# Shaping a minibinder for 3-dehydroquinate dehydratase

How can a small protein cover nonpolar patches while accommodating the charged side chains around them? This site on 3-dehydroquinate dehydratase from Alphaproteobacteria poses that problem to a 94-residue binder with two helices and a long opening loop. All structures and binding effects described here come from computation rather than experiment.

Target sequence: MTDRERRTQPMHLAYVTTTARGATDRLLSEVATRLDAKGVRLAGVVQTNTECADNARCDMDLRVMPGPEVIRISQTLGTGSRGCRLDPGELERAVGLVSAALAEDPELLIVNKFGKHEADGRGFRPLIAEALARDIPVLLGVNGLNEERFLAFTEGAAVKLSPEPDALVDWVEKVRASRIQAA

Starting binder: RRDLDGLDPSELPQLDNDPEAFRAEVALVDSGRGSVMATHAEVQREIRAKKRELAASAGASAAEREDIRLDLEALEFRRKKIEFALKMLKPLKQ

Each round makes swaps in the incumbent, the best binder so far.

## Helix 1 and the target's basic loop

Q: Binder Glu25 lies against target Arg122, forms a salt bridge with it and hydrogen-bonds to the Gly123 backbone. What does E25D do?

A: Predicted binding is much stronger, and this variant becomes the incumbent. Asp25 keeps those contacts and adds a hydrogen bond to target His117. The shorter side chain may position its carboxylate better in this setting.

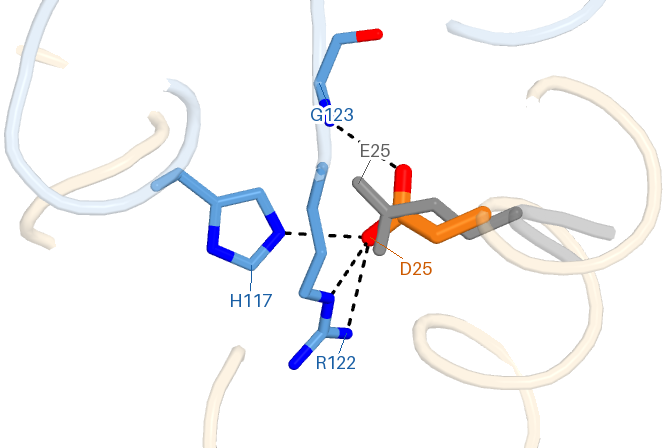
E25D beside target His117, Arg122 and Gly123, with the old side chain gray, the new orange and target residues blue. The close-ups each come from a single predicted structure, whose polar contacts are dashed; the text goes by what most predictions agree on, which may be fewer bonds.

## Helix 2 and the binder's loops

Q: Binder Leu70 rests against target Arg4 and Arg7, while binder Arg78 hydrogen-bonds to the target's Ala133 backbone. How do L70Q and R78M fare?

A: The pair is predicted to be deleterious. Gln70 hydrogen-bonds to target Arg4 and Met78 touches target Arg7, while binder Asp67 switches its salt bridge from Arg7 to Arg4. The rearrangement may not repay the lost contacts.

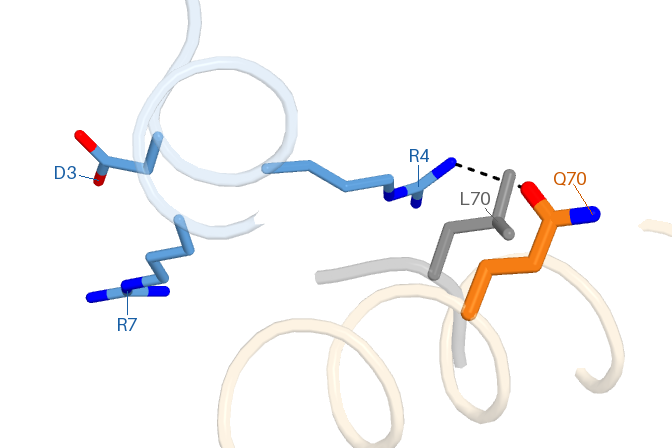
L70Q beside target Asp3, Arg4 and Arg7.

Q: Binder Gln14 hydrogen-bonds to the backbone of target Cys84. What follows from Q14G?

A: The swap is predicted to be neutral, and the incumbent stays. Gly14 makes no persistent contact, suggesting that the hydrogen bond contributes little overall.

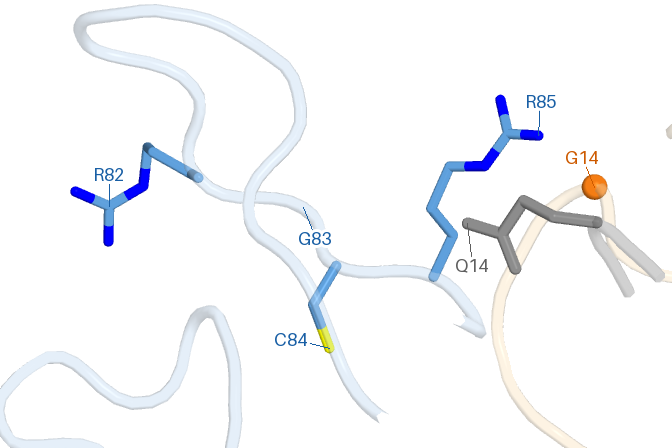
Q14G near target Cys84 and Arg85.

Q: Binder Phe84 sits against target Met11, Thr154 and Glu155. What happens with F84Y?

A: Predicted binding is weaker. Tyr84 hydrogen-bonds to the target's Thr154 backbone and trades Glu155 for Ala157. The new bond may not cover the cost of taking a hydroxyl out of water.

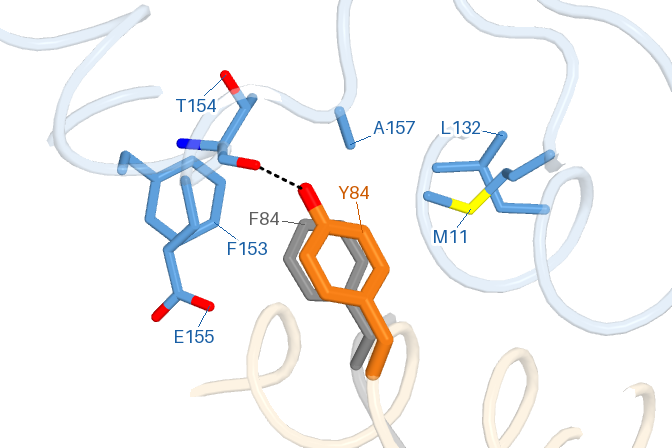
F84Y among target Met11, Thr154, Glu155 and Ala157.

Q: What does L70F do alone, where binder Leu70 meets target Arg4 and Arg7?

A: It is predicted to be deleterious. Phe70 touches the same arginines, so the local contacts do not explain the difference.

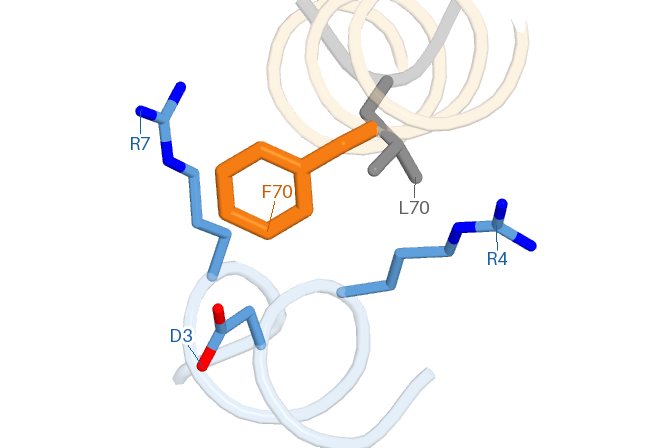
L70F beside target Arg4 and Arg7.

Q: Binder Asp16 grazes target Lys116 and Arg122, binder Leu89 covers target Pro126 and Ala129, and binder Leu92 leans on target Arg122. What about D16Y, L89I and L92D?

A: Predicted binding is much weaker, and the complex cannot be modelled reliably. Reshaping one leucine and replacing another with an acid may disrupt packing, but no single swap can be blamed.

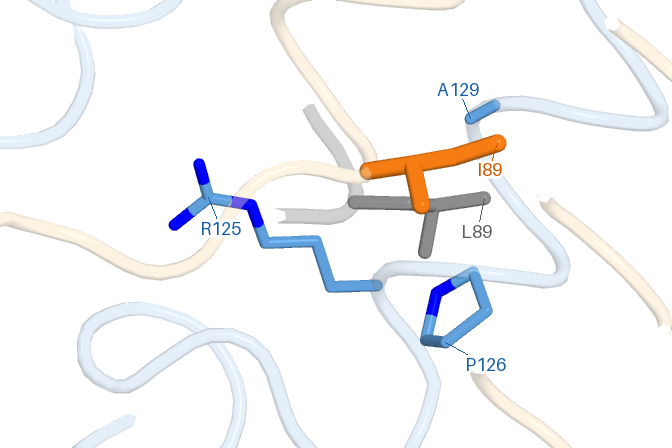
L89I near target Arg125, Pro126 and Ala129.

Q: Binder Arg1 has no lasting partner, Leu15 touches target Leu86, and binder Ala74 touches target Arg7. How do R1N, L15S and A74Y compare?

A: Together they weaken predicted binding. Asn1 stays free, Ser15 only brushes target Arg85, and Tyr74 only brushes target Asp135. Lost nonpolar packing at either of the latter two positions could be responsible.

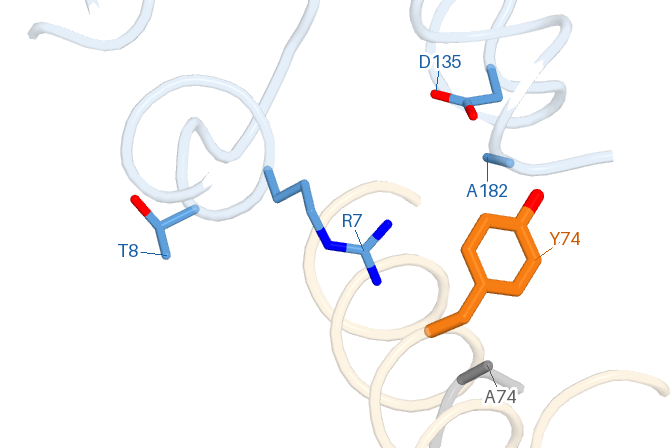
A74Y near target Arg7, Thr8 and Asp135.

Q: Binder Leu4 has no stable contact, Glu20 touches target Pro88, and binder Phe84 covers the target's Met11 patch. What do L4E, E20D and F84G do?

A: They are predicted to be strongly deleterious, leaving no dependable binding arrangement. Glycine removes the ring and tends to destabilize helices, making F84G a plausible but unisolated cause.

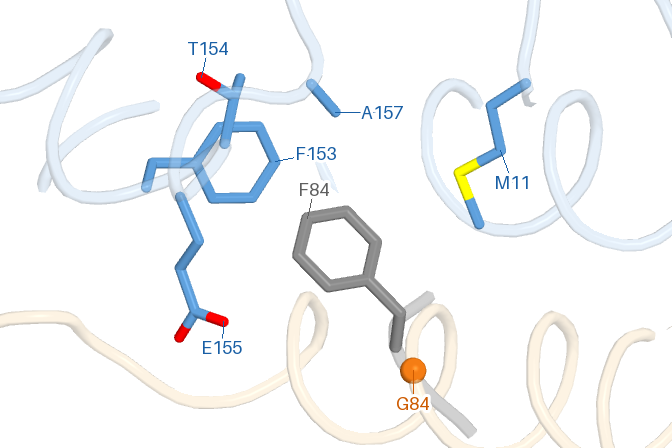
F84G beside target Met11, Thr154 and Glu155.

Q: Binder Asp5 skims target Arg21, and binder Leu70 lies on target Arg4 and Arg7. What comes of D5R with L70E?

A: Predicted binding falls sharply. Neither new residue holds a contact, and binder Asp67 loses its bonds to target Arg7. Glutamate may be a poor substitute for leucine's packing even beside arginines, though D5R could contribute.

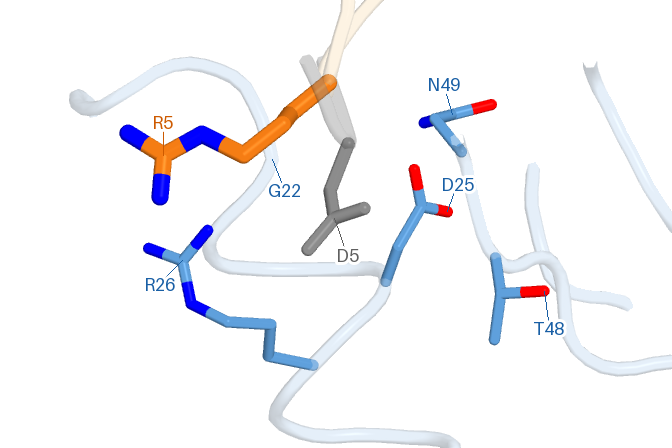
D5R near target Gly22, Asp25 and Arg26.

Q: Binder Pro9 touches target Met60, and binder Ser10 touches target His117. What is the effect of P9E and S10N?

A: The predicted effect is neutral, and neither is kept. Glu9 meets target Gly115 and Lys116, hydrogen-bonding to the latter's backbone, while Asn10 has no regular partner. Gains and losses may cancel.

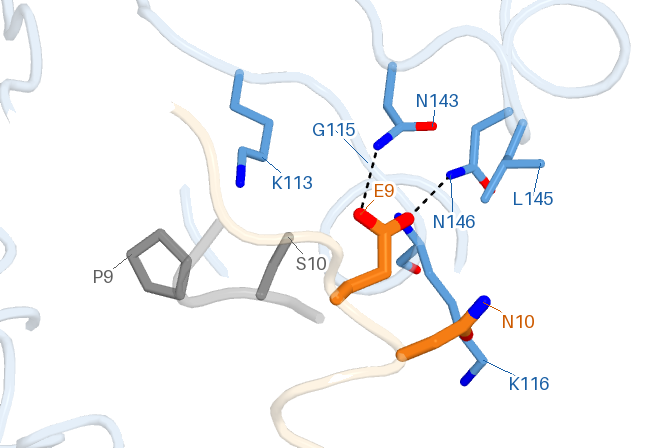
P9E and S10N near target Gly115 and Lys116, with the old binder overlaid on the new pose.

## Both helices and the target's helical face

Q: Binder Asp25 engages target His117, Arg122 and Gly123, while binder Leu28 rests on target Glu92 and Val95. How do D25K and L28H fare?

A: Predicted binding is far weaker, with no trustworthy placement of the binder. Lysine probably puts repulsion in place of the salt bridge, and histidine may also spoil leucine's packing.

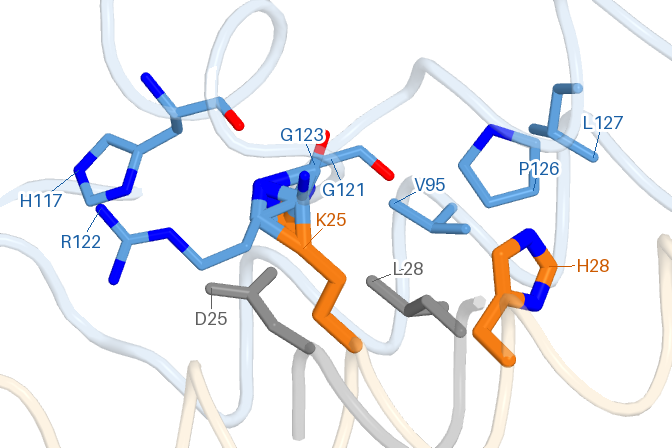
D25K and L28H near target Val95, His117 and Arg122.

Q: Binder Ser35 touches target Glu130. Binder Asp67 and Asp71 form salt bridges with target Arg7, although Asp67 also sits near the like charge of target Asp3. What about S35N, D67V and D71Y?

A: The combination is predicted to be deleterious. Asn35 scarcely reaches target Glu130, while Val67 and Tyr71 disengage. Losing the salt bridges probably outweighs any relief from repulsion.

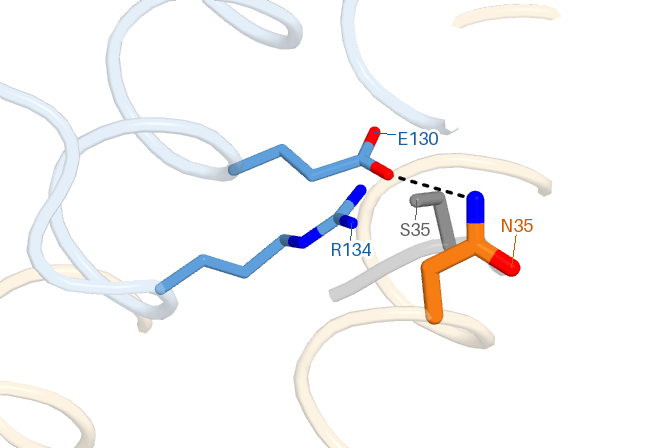
S35N beside target Glu130 and Arg134.

Q: Binder Gly32 hardly reaches target Pro126 and Glu130, and binder Ser35 lies against that glutamate. What do G32V and S35R do?

A: They are predicted to be beneficial, and both enter the incumbent. Val32 settles against target Pro126 and Glu130, while Arg35 forms a salt bridge with the latter. Added packing, charge pairing or both may account for the gain.

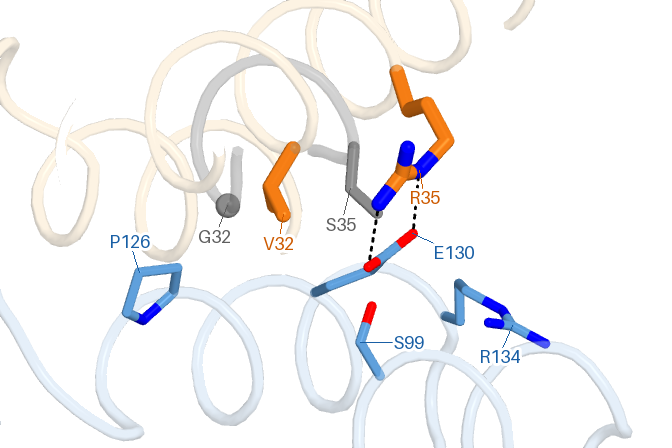
G32V and S35R beside target Pro126 and Glu130.

Q: Binder Gln14 now touches target Leu86 and hydrogen-bonds to His117. Binder Asp25 pairs with target Arg122, and binder Ile82 grazes target Ala133. What follows from Q14G, D25E and I82L?

A: Predicted binding is stronger, and all three carry forward. Leu82 sits against target Ala133. Gly14 makes only light contact, but neighboring Pro13 gains a backbone hydrogen bond to target Leu86. Glu25 keeps the salt bridge, despite approaching target Glu92.

Asp25 has already lost its bond to target His117 before this round, which may make the return to glutamate affordable. The individual contributions remain unresolved.

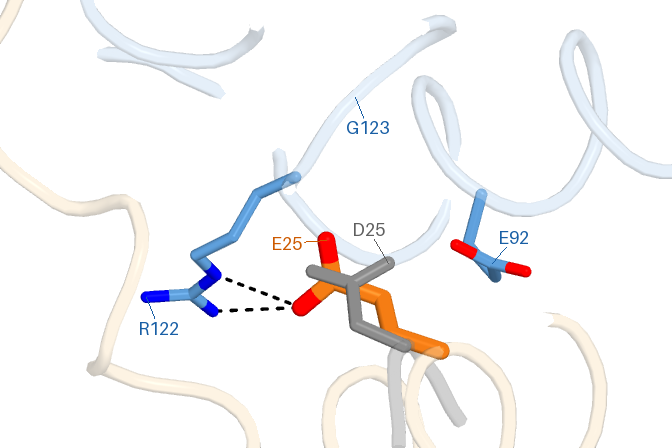
D25E near target Glu92, Arg122 and Gly123.

Q: Binder Leu70 contacts target Arg4 and Arg7, and binder Ala74 also meets Arg7. How do L70W and A74V compare?

A: Predicted binding is about the same, so the incumbent stands. Trp70 touches both arginines and Val74 brushes target Thr8, while binder Asp67 and Asp71 lose their salt bridges. The broad ring may offset that loss.

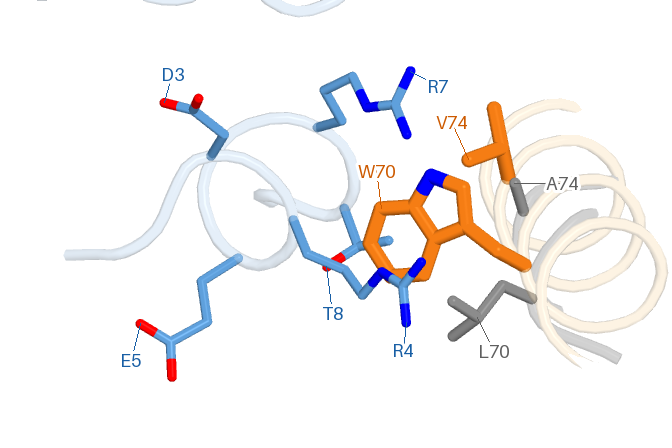
L70W and A74V beside target Arg4, Arg7 and Thr8.

Q: Binder Asp5 hydrogen-bonds to the target's Gly22 backbone, while binder Leu82 and Ala85 meet target Ala133. What happens with D5H, L82S and A85W?

A: The set is predicted to be deleterious. His5 touches target Leu145 and Trp85 spreads over target Met11, Ala129, Leu132, Ala133 and Phe153. However, Ser82 largely lets go of target Ala133, and binder Arg78 loses its hydrogen bond there. Wider coverage apparently does not compensate.

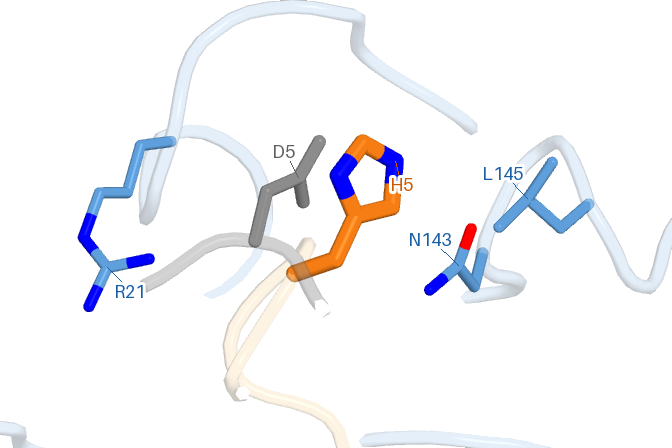
D5H near target Arg21, Asn143 and Leu145, with the old binder overlaid on the new pose.

## The whole interface

The best design carries Q14G, G32V, S35R and I82L, with position 25 back at glutamate. Its predicted binding is much stronger than the starting binder's, and its interface is modelled with confidence.

Final binder: RRDLDGLDPSELPGLDNDPEAFRAEVALVDSVRGRVMATHAEVQREIRAKKRELAASAGASAAEREDIRLDLEALEFRRKKLEFALKMLKPLKQ

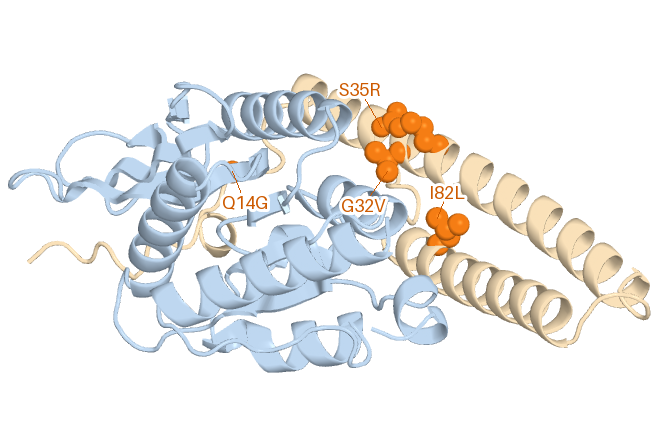
The final complex, with the target pale blue, the binder pale orange and side chains that differ from the start as orange spheres.

On binder helix 1, the predictions favor an acid at position 25 facing target Arg122, with the preferred length apparently depending on context. They also favor Val32 together with Arg35 beside target Glu130. In the loops, binder Leu15 and Leu89 supply nonpolar contact, while position 14 can do without a side chain.

On helix 2, they favor leucine at 70 and acids at 67 and 71 around target Arg7, although tryptophan at 70 is tolerated alongside Val74. Binder Leu82 and Ala85 suit target Ala133, and binder Phe84 suits the target's Met11 patch.

The clearest swaps to avoid are F84Y and L70F. Evidence from combined swaps also argues against lysine at 25, polar residues at 70 and removing the ring at 84.